Interviewer: The target is the serine/threonine-protein kinase RsbW from Ilumatobacter: MRYLARVAEHVDIEIPLHTRHASTVRAVAAAVCADLGFSVDAIDDLRLGVNEAVALLSDVDAGPEARLKITFEAGEGAVTVRCSRRGVDEEPHADDIDVLAKRILDAVVDEYGIAGGVFTVVKRVAPTS

The starting nanobody, numbered sequentially along its chain, is: QVKLEESGGGLVQAGGSLRLSCAASERISSDSFLAWFRQAPGAEREFVAVIFLRLGLTYYADSVKGRFTISRDNAKVTVYLQMNNLKREDTAVYFCAVVTQGYPGLEPGSFDYWGQGTQVTVSS

This is the structural model for those sequences.
Amino acid sequence: MRYLARVAEHVDIEIPLHTRHASTVRAVAAAVCADLGFSVDAIDDLRLGVNEAVALLSDVDAGPEARLKITFEAGEGAVTVRCSRRGVDEEPHADDIDVLAKRILDAVVDEYGIAGGVFTVVKRVAPTS
Amino acid sequence: QVKLEESGGGLVQAGGSLRLSCAASERISSDSFLAWFRQAPGAEREFVAVIFLRLGLTYYADSVKGRFTISRDNAKVTVYLQMNNLKREDTAVYFCAVVTQGYPGLEPGSFDYWGQGTQVTVSS
Repeated sequence: MRYLARVAEHVDIEIPLHTRHASTVRAVAAAVCADLGFSVDAIDDLRLGVNEAVALLSDVDAGPEARLKITFEAGEGAVTVRCSRRGVDEEPHADDIDVLAKRILDAVVDEYGIAGGVFTVVKRVAPTS
Repeated sequence: QVKLEESGGGLVQAGGSLRLSCAASERISSDSFLAWFRQAPGAEREFVAVIFLRLGLTYYADSVKGRFTISRDNAKVTVYLQMNNLKREDTAVYFCAVVTQGYPGLEPGSFDYWGQGTQVTVSS
């Protein structure tokens, strides 16, 4: 007899805020989405949305203790990714998402926005009716 | 580390055309944004055009919209800037730049890797 283990529905990572390497973020996103049955294209779409959030929040001039916190939550046919800064005073606002970034996000994710200093993106397995 | 090499610059008469090329030294992710910037003597670098490789989305500075076209080679990772109806104010050193981890904005400081530049001179 063989047990089917459920993959964790919640993954947190922290990286230095001045780092723009996305390889760890890509790997985590792919793993979370694959367990939900996302197509390769949908996984790539979510990664692009997360890349936009990471790019907006990253700061190459940030101090050595500043962090970018990323939370992946899987459930109910969707993955929600929440990105925030730690160790800095300035918070991002919705107006910080420029027109080209909005075009990319509109093309690749189902929902996105900034509220309370948190950049959120949502990708769903299937569209709502 | 990505190295970028521009080519195709030169001297051209006003109203003429040039095609710039930007080749990367190694394969770059389709998640990358490649942009052209230019710098006239005594001025700061200014944005010209950008393409998102995966989606083919493009964006242009108002001063070049309708005259310049950024594109890519489907068979190679090479990005082009077709410049038509050139004007004296287009005279500048043109730089190719790339960022590989999302779109951080149109500012020069938002791009990680830069070419050495190619001179474009538009004469009367």

Designer: Every structure and binding outcome here is a computed prediction, not an assay measurement.

Interviewer: The first round is p.Phe52Ala, in the binder's CDR2, where the ring rests against target Leu48 and Ile104. Would this variant outcompete the starting sequence?

Designer: Yes, it is predicted to, and it becomes the parent sequence. Ala52 makes no steady contact, but binder Leu55 now meets target Leu48 and Val108, and binder Arg54 hydrogen-bonds to the target's Asp44 backbone. Removing the ring may let the loop settle closer.

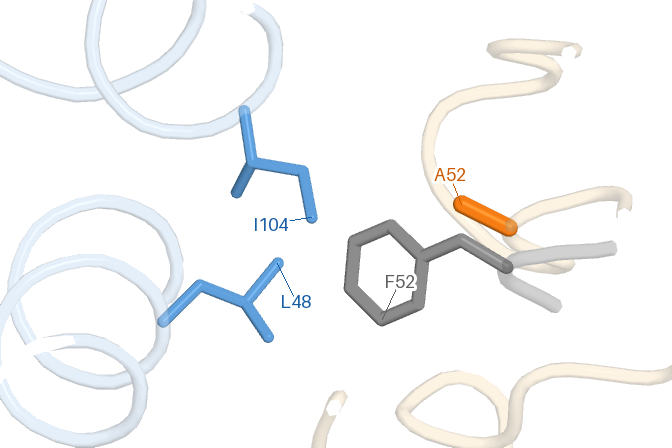
The p.Phe52Ala site with target Leu48 and Ile104, showing the old side chain in gray, the new in orange and target residues in blue. Only one of the repeated predictions is pictured each time, with dashes for its possible hydrogen bonds; only those that persist from model to model count as bonds in the text.

Interviewer: Binder Tyr59 touches target Val99 and Leu100. Would p.Tyr59Phe be preferred over the parent?

Designer: No, neither is predicted to bind better, so Tyr59 stays. Phenylalanine keeps those contacts, suggesting the hydroxyl adds little, though binder Tyr103 loses touch with target Asp98.

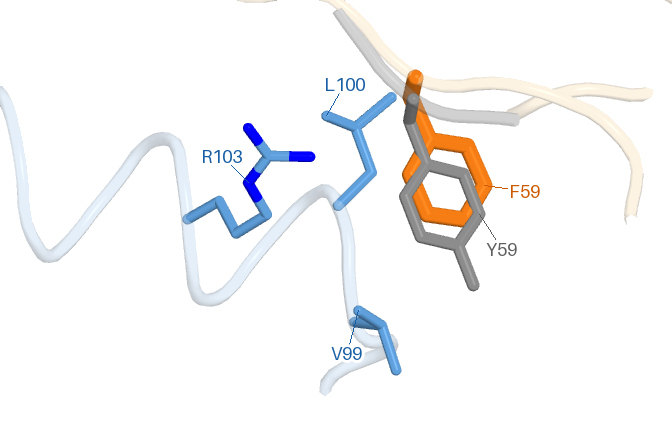
The p.Tyr59Phe site with target Val99, Leu100 and Arg103.

Interviewer: Phe33, in CDR1, leans on target Ile104. True or false: p.Phe33Lys weakens binding.

Designer: True, predicted binding is far weaker, and we keep Phe33. The model cannot place this variant confidently. A charged side chain probably suits that hydrophobic spot poorly.

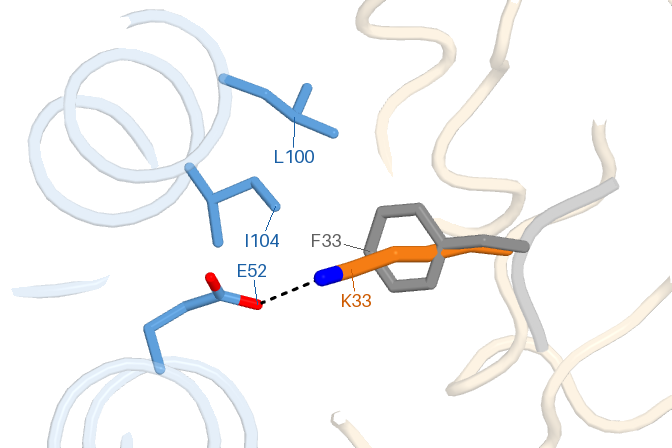
The p.Phe33Lys site with target Glu52, Leu100 and Ile104.

Interviewer: In the current parent, CDR1's Asp31 forms a salt bridge with target Arg26. Rate p.Asp31Asn as positive, negative or null for affinity.

Designer: Positive, by prediction, and it carries forward. Asn31 hydrogen-bonds to the target's Asp44 backbone and touches both that residue and Leu48. Binder Phe33 also reaches Leu48, while binder Gln101 loses a backbone hydrogen bond with target Asn51. A neutral amide probably sits more comfortably beside Asp44 than another acid does.

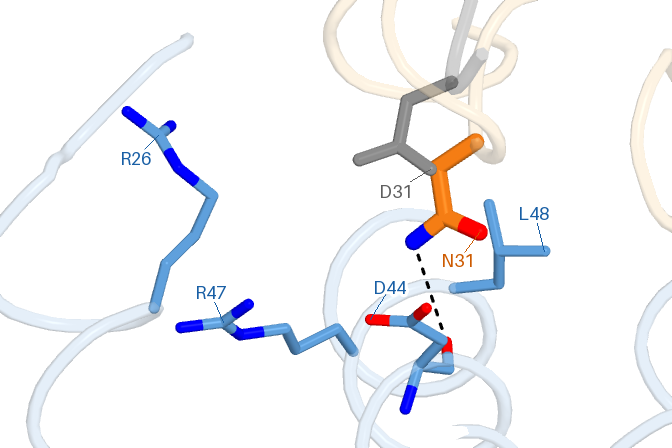
The p.Asp31Asn site with target Arg26, Asp44, Arg47 and Leu48.

Interviewer: CDR2's Leu57 lies against target Arg103 and Ile104. Does p.Leu57Ile raise, lower or preserve binding?

Designer: It raises predicted binding and joins the parent. Its partners are unchanged, so the contacts don't explain the gain. Isoleucine's shape may simply fit better.

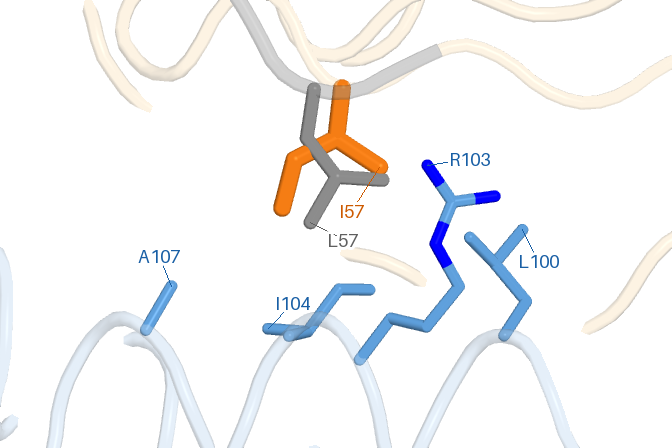
The p.Leu57Ile site with target Leu100, Arg103, Ile104 and Ala107.

Interviewer: Pro104, in CDR3, only grazes target Asn51 and Ala55. Would p.Pro104Arg outcompete the parent?

Designer: Yes, the model expects so, and we adopt it. Arginine rests against target Ala55, though its charge lies near the target's similarly positive Arg20. The benefit may come from a longer side chain or from freeing the backbone of proline.

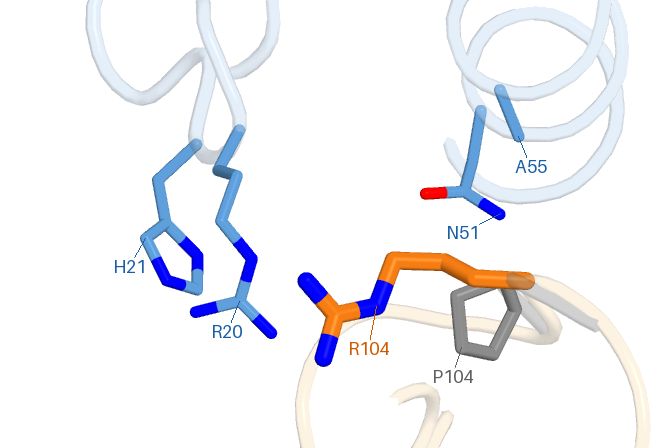
The p.Pro104Arg site with target Arg20, His21, Asn51 and Ala55.

Interviewer: Binder Tyr103 hydrogen-bonds to target Asp98, makes a backbone hydrogen bond with Asn51, and nestles among Glu52, Asp98, Leu100, Ala101 and Ile104. Would p.Tyr103Phe be preferred?

Designer: No, the parent is predicted to bind far better and stays. Phenylalanine retains target Asn51, Leu100 and Ile104 but loses the rest. Binder Arg104 also moves away from target Arg20, and binder Gly109 loses its backbone hydrogen bond there. The hydroxyl's bond to Asp98 probably anchors the loop.

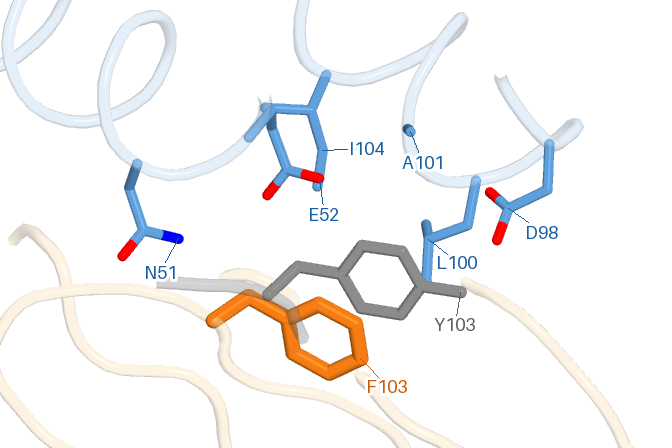
The p.Tyr103Phe site with target Asn51, Glu52, Asp98, Leu100, Ala101 and Ile104.

Interviewer: Back to binder Phe33, against target Ile104. True or false: p.Phe33Trp weakens binding.

Designer: True, and by a large predicted margin, so it is dropped. Tryptophan touches target Ile104 and Leu100, and binder Leu106 also meets Leu100. However, binder Ser30 and Asn31 lose their hydrogen bonds to target Asp44, as does Gly109 to target Arg20. The larger ring may push neighboring loops out of place.

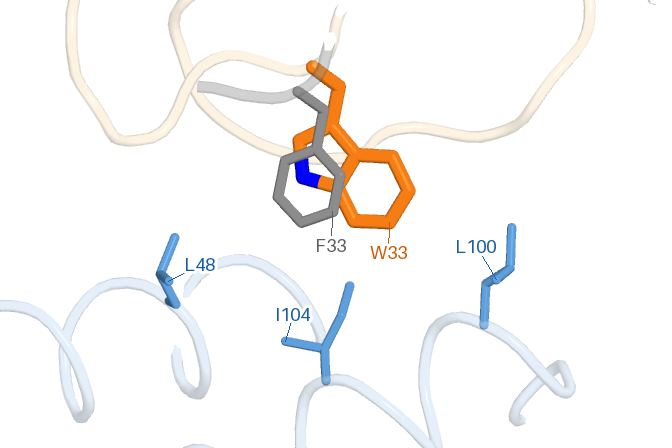
The p.Phe33Trp site with target Leu48, Leu100 and Ile104.

Interviewer: Binder Arg104 touches target Ala55 and sits near Arg20. How would you rate p.Arg104Met?

Designer: Null, most likely, in predicted affinity, so Arg104 remains. Methionine contacts both target residues, and binder Ser110 gains a backbone hydrogen bond with Arg20. Since arginine and methionine fare alike, charge seems secondary here.

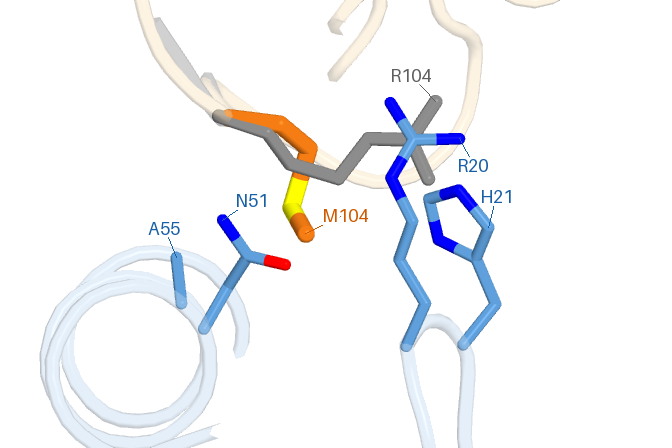
The p.Arg104Met site with target Arg20, His21, Asn51 and Ala55.

Interviewer: Binder Asn31 bonds to the target's Asp44 backbone and touches Leu48. Does the reversion p.Asn31Asp raise, lower or preserve binding?

Designer: It lowers predicted binding, so Asn31 stays. Aspartate keeps only the Leu48 contact, and binder Ser30 also loses its hydrogen bond to Asp44. Aspartate's side chain cannot donate a hydrogen bond as the amide can, and probably repels the target's acid.

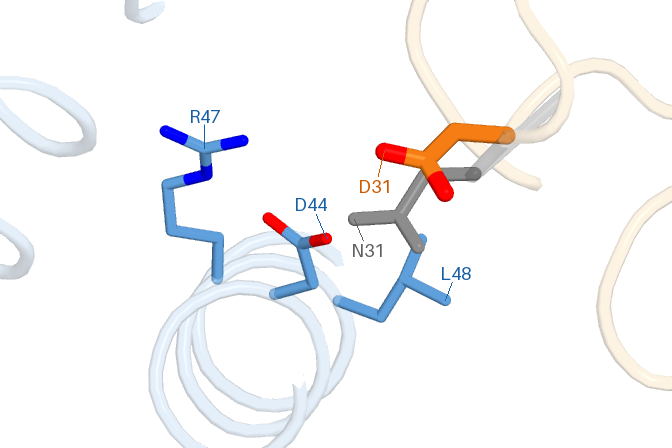
The p.Asn31Asp site with target Asp44, Arg47 and Leu48.

Interviewer: CDR2's Arg54 lies against target Asp44 and forms a salt bridge with Asp45. Would p.Arg54Tyr outcompete the parent?

Designer: No, it is expected to lose badly, and we discard it. Tyrosine finds no lasting contact. Hydrogen bonds also vanish from binder Ser30 and Asn31 to target Asp44, and from binder Gln101 to target Arg26. Arginine's charge probably secures this side of the interface to the acidic patch.

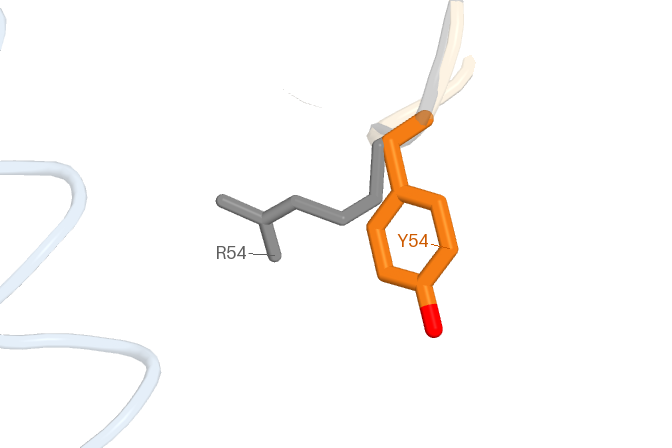
The p.Arg54Tyr site, with the old binder laid onto the new pose and no target residue close enough to draw.

Interviewer: CDR3's Leu106 just brushes target Leu100. Would p.Leu106Val be preferred?

Designer: No, the model strongly favors the parent, which we keep. Valine has no stable target contact, binder Tyr59 loses target Val99, and binder Gly109 loses its bond to target Arg20. So light a contact hardly explains the drop; leucine may support the loop's shape.

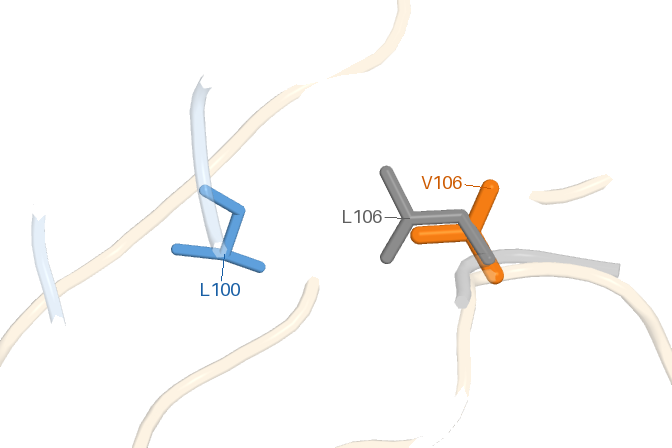
The p.Leu106Val site with target Leu100.

Interviewer: CDR3's Gln101 rests against target Arg26 and hydrogen-bonds to it. True or false: p.Gln101Asp weakens binding.

Designer: False; predicted binding barely shifts, and Gln101 stays. Aspartate forms a salt bridge with Arg26, apparently trading one polar interaction for another of similar worth.

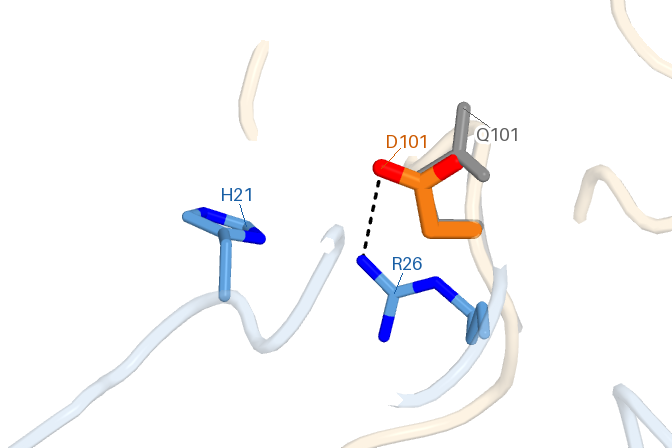
The p.Gln101Asp site with target His21 and Arg26.

Interviewer: Binder Phe33 still sits against target Ile104. Rate p.Phe33Gln.

Designer: Strongly negative in the prediction, so it is left out. No reliable bound arrangement emerges. Taken with lysine and tryptophan, this suggests the site needs a hydrophobic side chain of about phenylalanine's size.

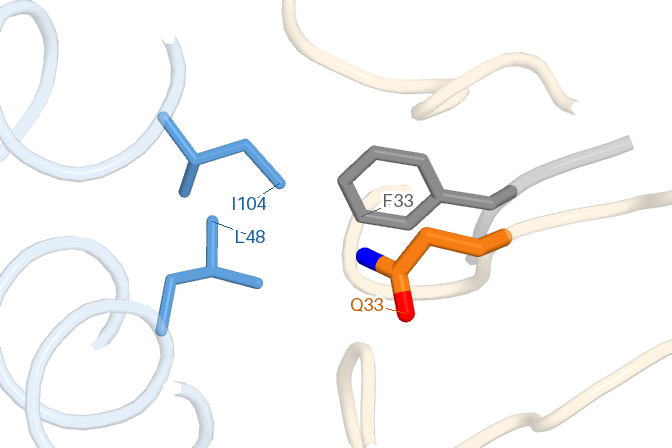
The p.Phe33Gln site with target Leu48 and Ile104.

Interviewer: Binder Ile57 contacts target Arg103 and Ile104. Does p.Ile57Val raise, lower or preserve binding?

Designer: It sharply lowers predicted binding, so Ile57 remains. Valine keeps Arg103 but loses Ile104. It branches like isoleucine but is a carbon shorter, and even leucine reaches Ile104, so length probably matters as well as shape.

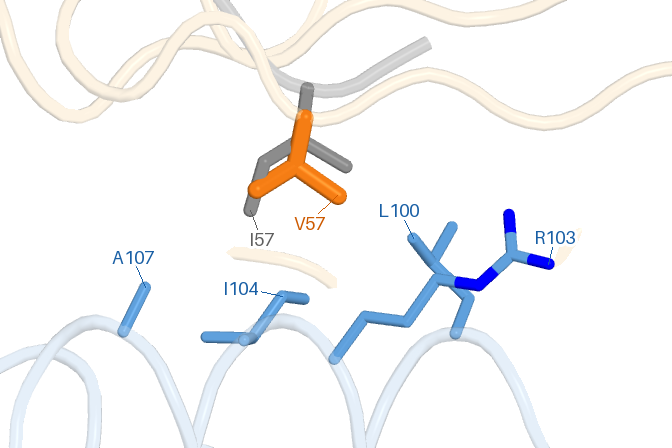
The p.Ile57Val site with target Leu100, Arg103, Ile104 and Ala107.

Interviewer: CDR3's Gly109 makes a backbone hydrogen bond with target Arg20. Would p.Gly109Ser outcompete the parent?

Designer: Plausibly not; they look evenly matched in the model, and Gly109 stays. Serine keeps the bond, which presumably needs no particular side chain.

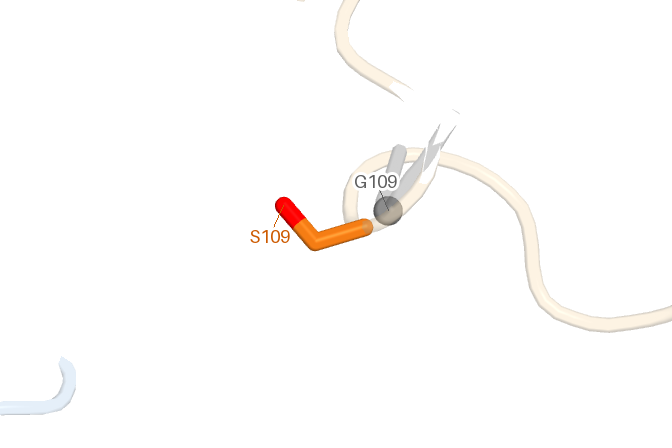
The p.Gly109Ser site, with no target residue close enough to draw.

Interviewer: Which design is best overall?

Designer: The one carrying p.Asp31Asn, p.Phe52Ala, p.Leu57Ile and p.Pro104Arg. It is predicted to bind far better than the start, with a confidently modelled interface. Its sequence is: QVKLEESGGGLVQAGGSLRLSCAASERISSNSFLAWFRQAPGAEREFVAVIALRLGITYYADSVKGRFTISRDNAKVTVYLQMNNLKREDTAVYFCAVVTQGYRGLEPGSFDYWGQGTQVTVSS

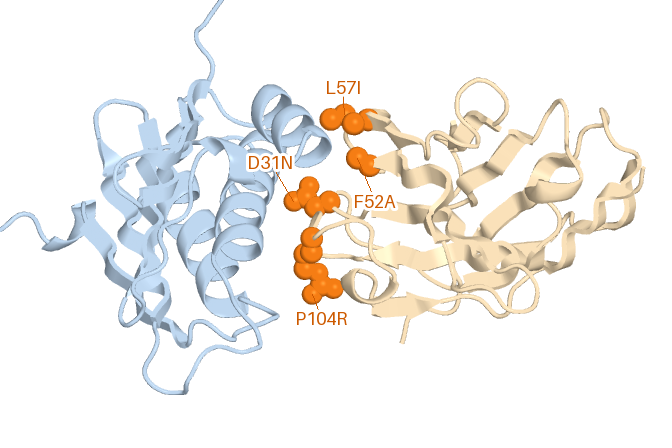
The whole final complex, with the target pale blue, the binder pale orange and side chains that differ from the start as orange spheres.

Interviewer: What does this target want from a binder?

Designer: The predictions favor closely fitted hydrophobic side chains on its helical surface. Binder Phe33 and Ile57 meet target Ile104, Leu55 covers target Leu48 and Val108, and an aromatic ring at binder position 59 covers target Val99 and Leu100. A small residue at position 52 seems to help CDR2 settle.

Polar anchors surround that core. Binder Tyr103 hydrogen-bonds to target Asp98, while positive Arg54 and neutral Ser30 and Asn31 engage the target's acidic Asp44 and Asp45 patch. The binder has more latitude at position 101 (glutamine or aspartate), 104 (arginine or methionine, rather than proline) and 109 (glycine or serine).

The predictions argue against polar or oversized residues at binder position 33, aspartate at 31, tyrosine at 54, shortening Ile57 or Leu106 to valine, and removing the hydroxyl of Tyr103.